The starting design was a 63-residue minibinder that laid a β-sheet across the helices of its target, the divalent cation tolerance protein CutA from Polyangium. All structures and binding effects described here are predictions rather than measurements, and they may be mistaken.

Target sequence: MGHRGHQHEYLLGKQGHGRDPQDREVTEYLLVHVTTRSAEEAEALGTAAVARRLAASAQVEAITTTHYRWKGALHAHPEHRVTLVSRAGLWDEIVAFVRATHSYELPQIVATPIAVGLPEFFAWIDENTGTSGGAP

Starting design: GKRWREAELDAGDRLLSVRRVKEDDKIYWFYFFENKNGEKYLLIIRYDLETKRAEIIAILLEE

Backbone model:
């Protein structure tokens, strides 16, 4: 009894034409967190960042209380945060924008890498950030 | 005088200045940009203190 071989292997092209997730560095995509004193600052910064393609999206949230030590004293007060979904290649431009538009002279700005995500989500970030036609 | 038309911004545009103006229950943010071709853009964002919502009022290219 001869075998015909099994031809059930699915020939699958890559979904979309974005970057292959398996080839990217861990730090290629970032969540950039910017803490502001006021809701209006967070909303304006998030709206502007998306409009200029520095972020694919922005999430604004209230921080009930930030507890911290500063110059030898303990402090506690509410704040706001905008989280920018973006790319590492835009970090310097995001920082420059935040510094130029933040109402306080020392903004709290940090980032966390997006270690894993849907390939379609990463492609969407690429499509909606940077200059049209491919940079960065 | 200069004329303005609707446009879109890119990440590579350079921020020239920003102005914040509070008027009644609204806060306006005026962002002035220049693209790589020297073209000037204006982004206007309004935040409403009562509704707590931000809106893009306009993105304009100086012609």
């Amino acid at each position: 009894m001869g075998h015909r071989g099994h031809q059930h292997e699915y020939l699958l092209g890559k979904q979309g034409h974005g970057r292959d997730p398996q080839d990217r560095e861990v730090t290629e995509y970032l969540l950039v967190h910017v803490t502001t004193r006021s809701a209006e600052e967070a909303e304006a910064l998030g709206t502007a960042a998306v409009a200029r393609r520095l972020a694919a999206s922005a999430q604004v949230e209230a921080i009930t209380t930030t507890h911290y030590r500063w110059k030898g004293a303990l402090h506690a007060h509410p704040e706001h945060r905008v989280t920018l979904v973006s790319r590492a290649g835009l970090w310097d431009e995001i920082v420059a924008f935040v510094r130029a538009t933040h109402s306080y002279e020392l903004p709290q700005i940090v980032a966390t890498p997006i270690a894993v995500g849907l390939p379609e989500f990463f492609a969407w970030i690429d499509e909606n950030t940077g200059t049209s036609g491919g940079a960065p | 005088g200069k004329r303005w038309r609707e446009a879109e911004l890119d990440a590579g545009d350079r921020l020239l200045s920003v102005r914040r103006v509070k008027e009644d229950d609204k806060i306006y943010w005026f962002y002035f940009f220049e693209n790589k071709n020297g073209e000037k853009y204006l982004l206007i964002i309004r935040y409403d203190l009562e509704t707590k919502r931000a809106e893009i009022i306009a993105i304009l290219l100086e012609e």

Binder residues Ile27, Trp29, Tyr31, Phe33, Leu43, Ile45, Tyr47, Ala54 and Ile56 covered the target helix running from Ala39 to Arg52. The binder's Leu15 and Tyr31 reached target Phe97 on another helix. At one edge, the binder loop from Leu9 to Asp13 hydrogen-bonded to target Arg52 and Ser132 and lay against Gly130 and Thr131.

## Round 1

Once D10N+A11Q+V18L+F33E was introduced, the design became a much weaker predicted binder. Binder Asn10 lost the contacts that aspartate had made with target Thr131 and Ser132, and Gln11 lacked alanine's hydrogen bonds to target Arg52. Binder Glu33 gained a salt bridge to that arginine and Leu18 met target Thr101, but these apparently could not make up for the loosened loop. The starting design was kept.

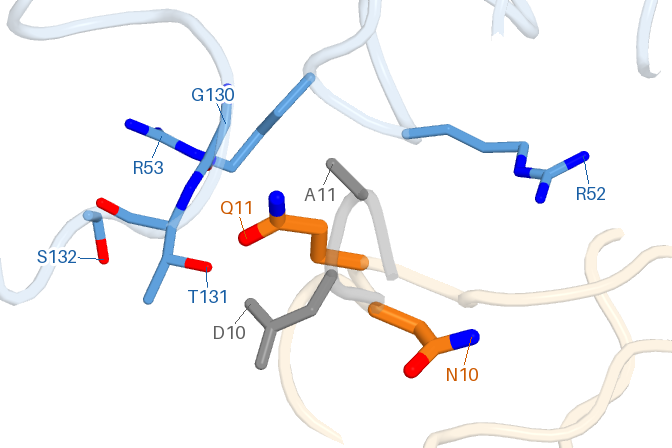
A11Q and D10N near target Arg52, Arg53 and Ser132, with the old binder laid onto the new pose, old side chains gray, new ones orange and target residues blue. These views use one predicted model apiece and draw its polar contacts as dashes; the text counts only contacts that most of the models share.

## Round 2

The L16I+Y31F variant kept roughly the same predicted affinity. Binder position 16 had no lasting target contact with either side chain. Phe31, lacking tyrosine's hydroxyl, still sat against target Ala48 and Phe97 and added Thr101, while binder Ala11 lost a hydrogen bond to target Arg52. Neither mutation was carried forward.

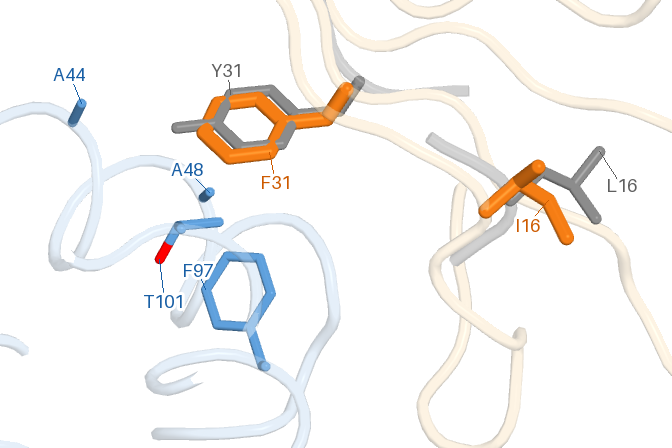
Y31F and L16I, with target Ala48, Phe97 and Thr101.

## Round 3

Introduced into the starting design, V18I+D25G was a neutral change for predicted binding. Binder Val18 had only grazed target Ala100 and Thr101, and the larger isoleucine settled against Thr101. Binder position 25 stayed off the interface. The added contact brought no evident benefit, and the starting design remained the best so far.

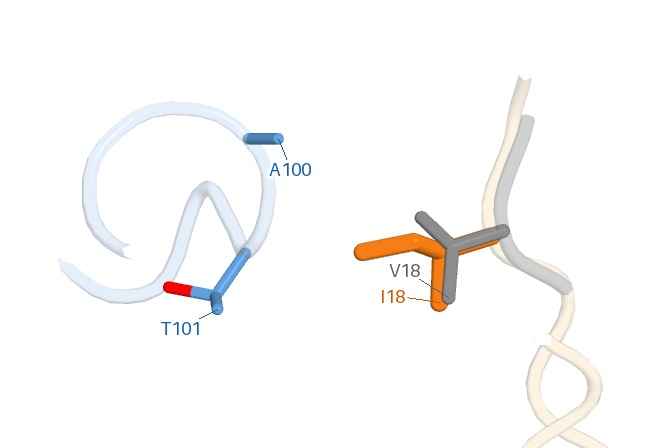
V18I beside target Ala100 and Thr101.

## Round 4

With V18I+E23K+Y31F+I56V applied, binding was predicted to be enhanced. Binder Ile18 now rested on both Ala100 and Thr101 of the target, Phe31 stayed on Ala48 and Phe97, and the smaller Val56 eased away from Thr47. Binder Trp29 traded its contact with target Glu41 for a hydrogen bond to Glu40, while Lys23 made no lasting contact.

V18I and Y31F had each appeared in a neutral round, so the gain may have come from their pairing or from the other two mutations. All four were carried forward.

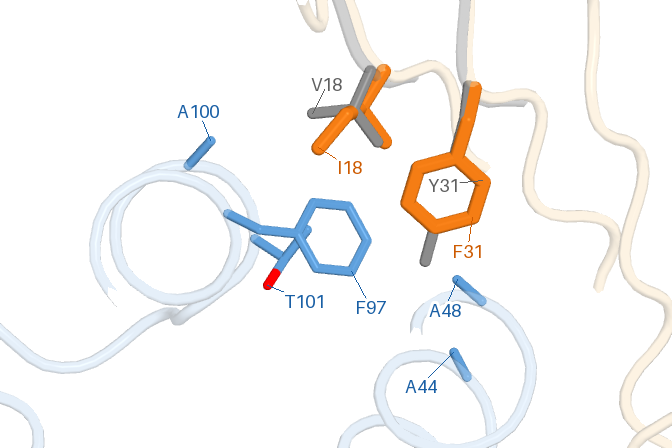
Y31F and V18I, with target Ala48, Phe97, Ala100 and Thr101.

## Round 5

R20Q+F31P, within the binding region, strongly disfavored predicted binding. Binder Arg20 had formed a salt bridge with target Glu40, and Phe31 had covered Ala48 and Phe97. The variant could not be placed reliably on the target, so its contacts were unknown. Proline lacks the backbone NH that strands use to pair and may have disrupted the sheet, while glutamine removed the charge. Both were dropped.

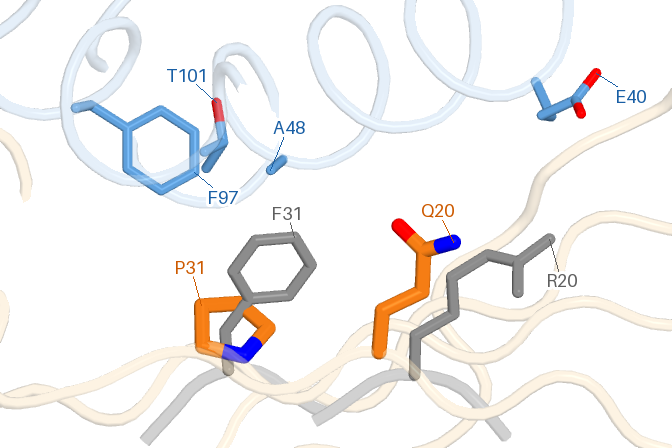
F31P and R20Q, with target Glu40, Ala48 and Phe97.

## Round 6

The computed binding call for A11E+D13G was a loss. Binder Glu11 bonded to the backbone of target Ser132 but gave up alanine's hold on Arg52 and Gly130, and neighboring Asp10 let go of Thr131 and Ser132. Binder Gly13 kept the backbone hydrogen bond to target Arg52. The larger side chain at position 11 seemed the likelier cause, and the pair was set aside.

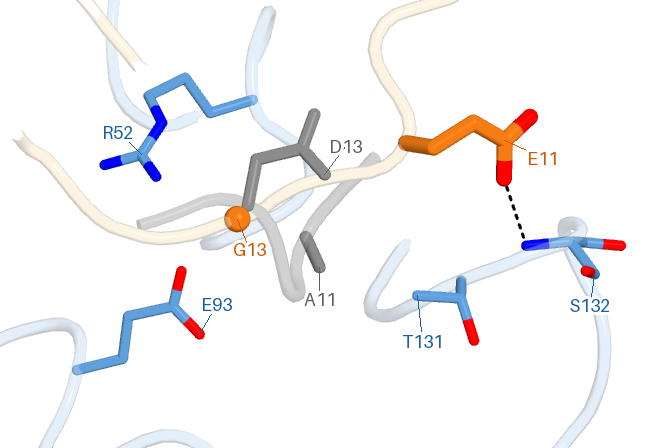
A11E and D13G near target Arg52, Thr131 and Ser132, with the old binder laid onto the new pose.

## Round 7

Once W29Y+I45Y was introduced, the design was expected to bind far more weakly. Binder Trp29 had covered target Ala44 and hydrogen-bonded to Glu40, while Ile45 had fitted against Thr47 and Ala48. No dependable pose emerged for the variant. A tyrosine at position 45 may have been too bulky for the space between sheet and helix, though the indole was lost too. Neither mutation was kept.

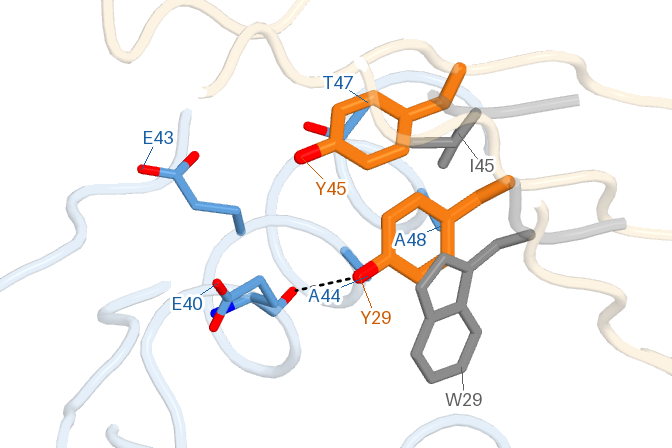
I45Y and W29Y, with target Glu40, Ala44, Thr47 and Ala48.

## Round 8

The A11L+R20T+I27V+I59V variant lost much of its predicted affinity and was discarded. Binder Leu11 reached target Leu54 but lost the backbone-to-backbone bond with Arg52, and binder Asp10 again released Thr131 and Ser132. Binder Thr20 could not replace the salt bridge to target Glu40. Val27 still touched Glu40, and Val59 lost only a faint contact with target Ala51. The lost polar bonds plausibly outweighed the new hydrophobic contacts.

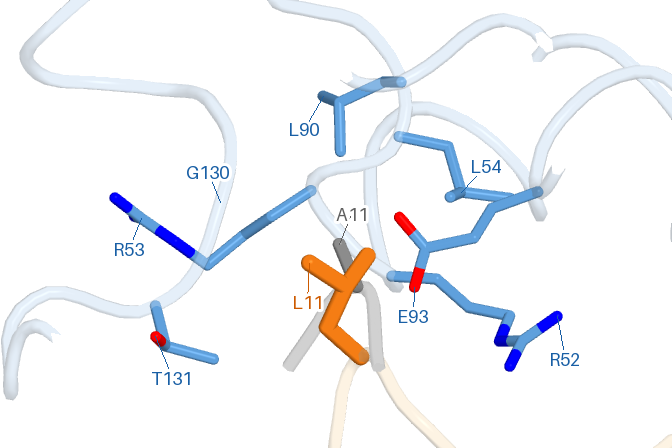
A11L among target Arg52, Leu54, Gly130 and Thr131.

## Round 9

Introduced into the best design so far, G12D+R19K improved predicted binding. Binder Gly12 had brushed target Glu93, whereas Asp12 brushed Thr131, and position 19 stayed off the target. Two hydrogen bonds appeared elsewhere, one joining the backbones of binder Ala11 and target Gly130, the other running from the backbone of binder Ala54 to target Glu43. Replacing a flexible glycine may have steadied the loop, but the mutations were not tested separately. Both were carried forward.

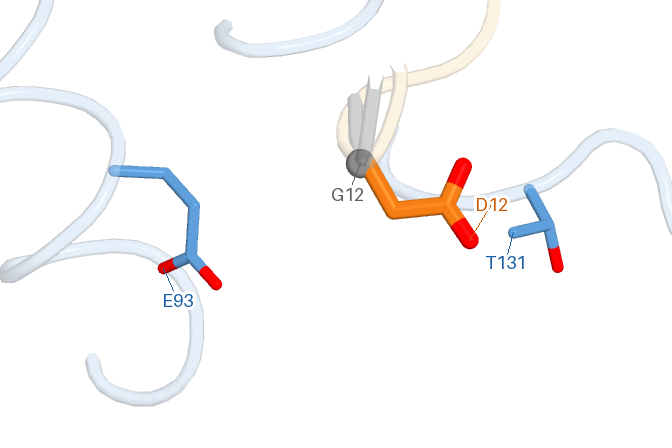
G12D with target Glu93 and Thr131.

## Round 10

With D13A+I18T+F33I+E55S applied, predicted binding was greatly reduced. Binder Thr18, smaller and more polar than isoleucine, drew back from target Ala100 and Thr101. Binder Ala13 and Ile33 kept their contacts with target Arg52, and Ser55 remained marginal at Thr47. Hydrogen bonds from binder Ala11 to target Arg52 and from binder Ala54 to target Glu43 were also lost. Several small losses may have added up, and the set was dropped.

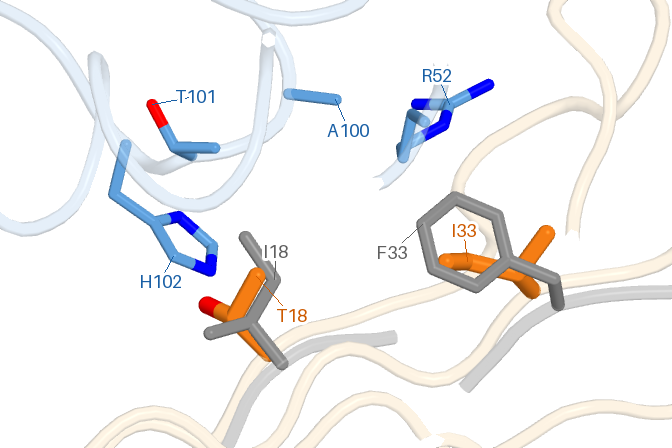
I18T and F33I, with target Arg52, Ala100 and Thr101.

## Round 11

F31L+L43F, in the middle of the binding face, strongly disfavored modelled binding. Binder Leu31 kept target Phe97 but no longer reached Ala48, while Phe43 occupied leucine's place on Ala48 and Ala51. Binder Asp10 lost a salt bridge it had acquired with target Arg53, and both hydrogen bonds from round 9 disappeared. Moving the ring between these positions may have unseated the sheet. The best design so far stood.

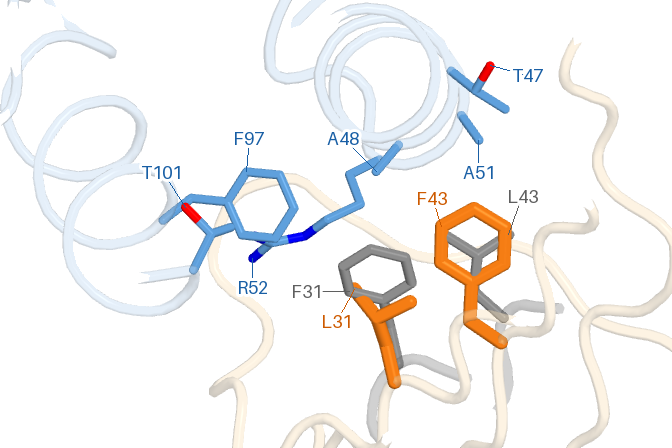
L43F and F31L, with target Ala48, Ala51 and Phe97.

## Round 12

The predicted binding call for I27V+W29F was a loss. Both binder residues still touched target Glu40, and Phe29 still covered Ala44, but phenylalanine has no ring NH to donate tryptophan's hydrogen bond to Glu40. Binder Ile18 also slipped off target Ala100, and binder Ala54 lost its bond to Glu43. The missing donor was a plausible contributor, and neither mutation was retained.

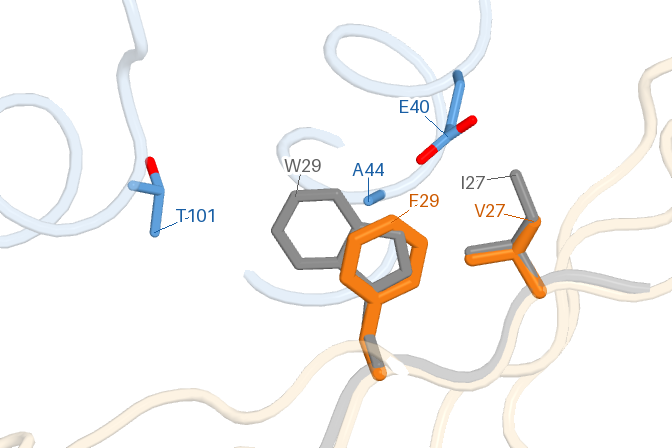
W29F and I27V beside target Glu40 and Ala44.

## Round 13

Once D13E+R20H was introduced, the design became a weaker binder in the prediction. Binder Glu13 preserved the backbone bond to target Arg52. Binder His20, shorter than arginine and mostly uncharged, lost the salt bridge to target Glu40, and the bond from binder Ala54 to target Glu43 went too. As in rounds 5 and 8, removing Arg20 accompanied a loss, suggesting that its charge and reach mattered. The pair was dropped.

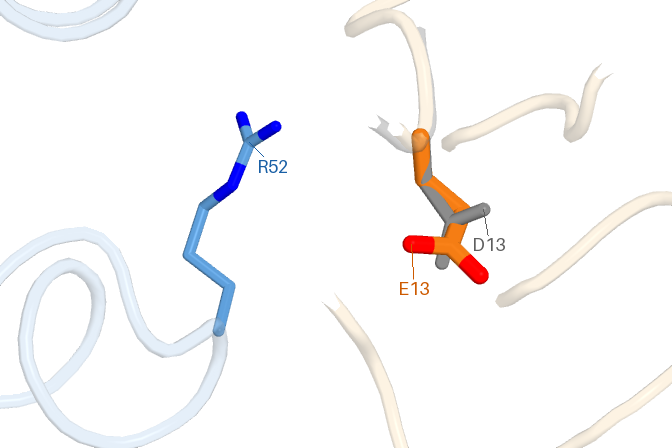
D13E beside target Arg52.

## Round 14

The W4Y+Y41I variant gained predicted affinity. Neither binder position had a lasting contact with the target before or after, so the contacts did not explain the result. An effect on the binder's own fold was possible, since isoleucine suits β-strands. Both mutations were carried forward.

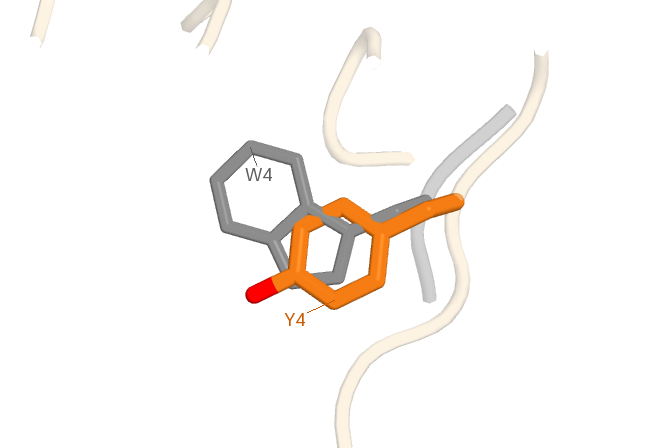
W4Y, with no target residue close enough to be drawn.

## Round 15

Introduced into the new best design, R53I+A54I was a setback for predicted binding. Binder Ile53 lost arginine's faint contact with target Glu43. Binder Ile54 spread over target Glu43, Ala44 and Thr47 but no longer made the backbone hydrogen bond to Glu43. Binder Asp10, Phe31 and Tyr47 also lost contacts with target Arg53, Thr101 and Ala39, respectively. The added bulk may have propped the sheet off the helix, and neither mutation was kept.

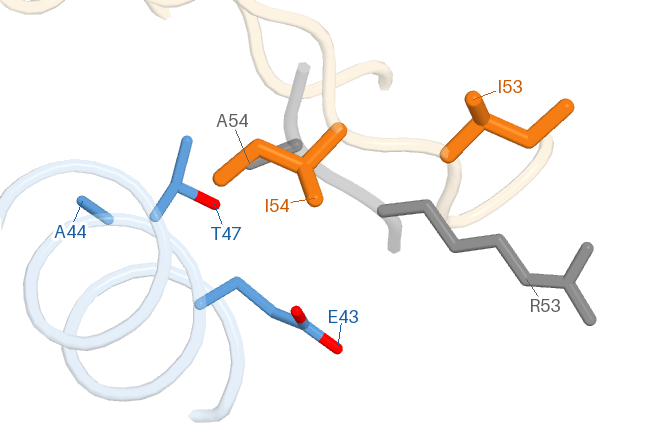
A54I and R53I, with target Glu43, Ala44 and Thr47.

## Round 16

With I27T+F31Y+I45V+A54V applied, binding was expected to be reduced. Binder Thr27 gained a hydrogen bond to target Glu40, but Arg20 and Trp29 lost their bonds to that glutamate, perhaps through competition. Binder Tyr31 lost target Thr101, Val45 fell short of Ala48, and Val54 touched Thr47 but lacked the backbone bond to Glu43. No single mutation could be blamed, and all were set aside.

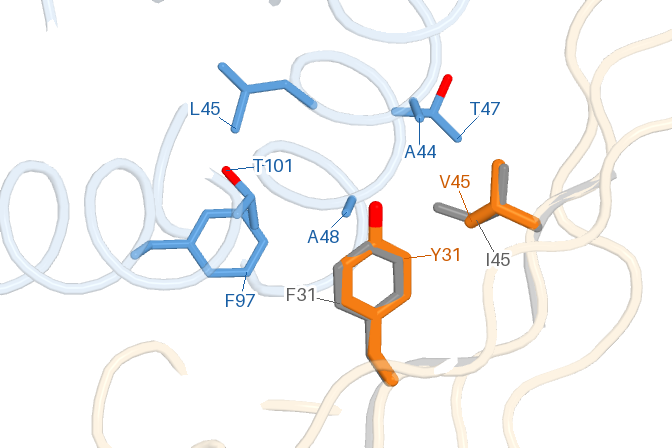
F31Y and I45V, with target Thr47, Ala48, Phe97 and Thr101.

## Round 17

L9Y+R20L+Y47F+A54G, spread across the binding region, strongly disfavored predicted binding, and the pose shifted. Binder Tyr9 gained a hydrogen bond to the backbone of target Ala51, but Leu20 lost the Glu40 salt bridge. Binder Phe47 moved from target Ala39, Glu40 and Glu43 to Thr47, and Gly54 lost contact altogether. Binder Asp10 released target Arg53 and Ser132, while Asp12 came close to the like-charged Glu93. Losing several anchors at the helix's acidic end probably let the binder slide, and the variant was dropped.

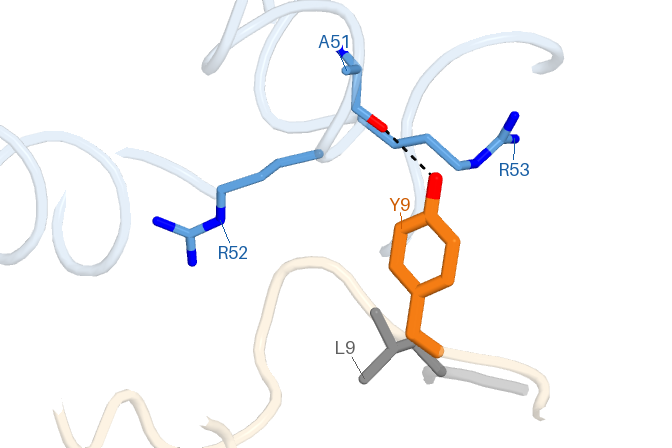
L9Y near target Ala51, Arg52 and Arg53, with the old binder laid onto the new pose.

## The final design and what the target wants

The best design overall came from round 14 and carried W4Y+G12D+V18I+R19K+E23K+Y31F+Y41I+I56V. It was predicted to bind far better than the start, with a confidently modelled interface.

Final design: GKRYREAELDADDRLLSIKRVKKDDKIYWFFFFENKNGEKILLIIRYDLETKRAEVIAILLEE

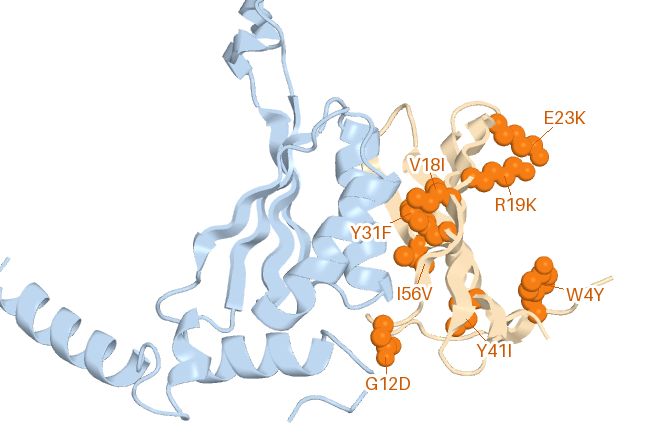
The whole final complex, with the target pale blue, the binder pale orange and side chains that differ from the start as orange spheres.

Mutations always came in groups, so the preferences at individual positions are inferences. At the center, the predictions favored a close-fitting hydrophobic face over target Ala44, Thr47, Ala48, Ala51 and Phe97. The binder supplied this with an aromatic ring at position 31 and aliphatic Leu15, Leu43 and Ile45, while Ile18 extended it to target Ala100 and Thr101.

At the helix's acidic end, the predictions favored a long positive side chain at binder position 20 and tryptophan's hydrogen-bond donor at 29, both directed at target Glu40. Binder Ile27 and Tyr47 packed alongside, and Ala54 let the backbone bond to target Glu43. At the other end, they favored binder Asp10 for target Arg53 and Ser132, and a small Ala11 whose backbone paired with target Arg52 and Gly130. Binder Leu9, Phe33 and the backbone of Asp13 also held Arg52.

The predictions argued against proline in the sheet, larger side chains at binder positions 11, 43, 45 and 54, glycine at 54, and any tested replacement of Arg20 or Trp29. They generally favored preserving the polar bonds at both ends over adding contacts at their expense.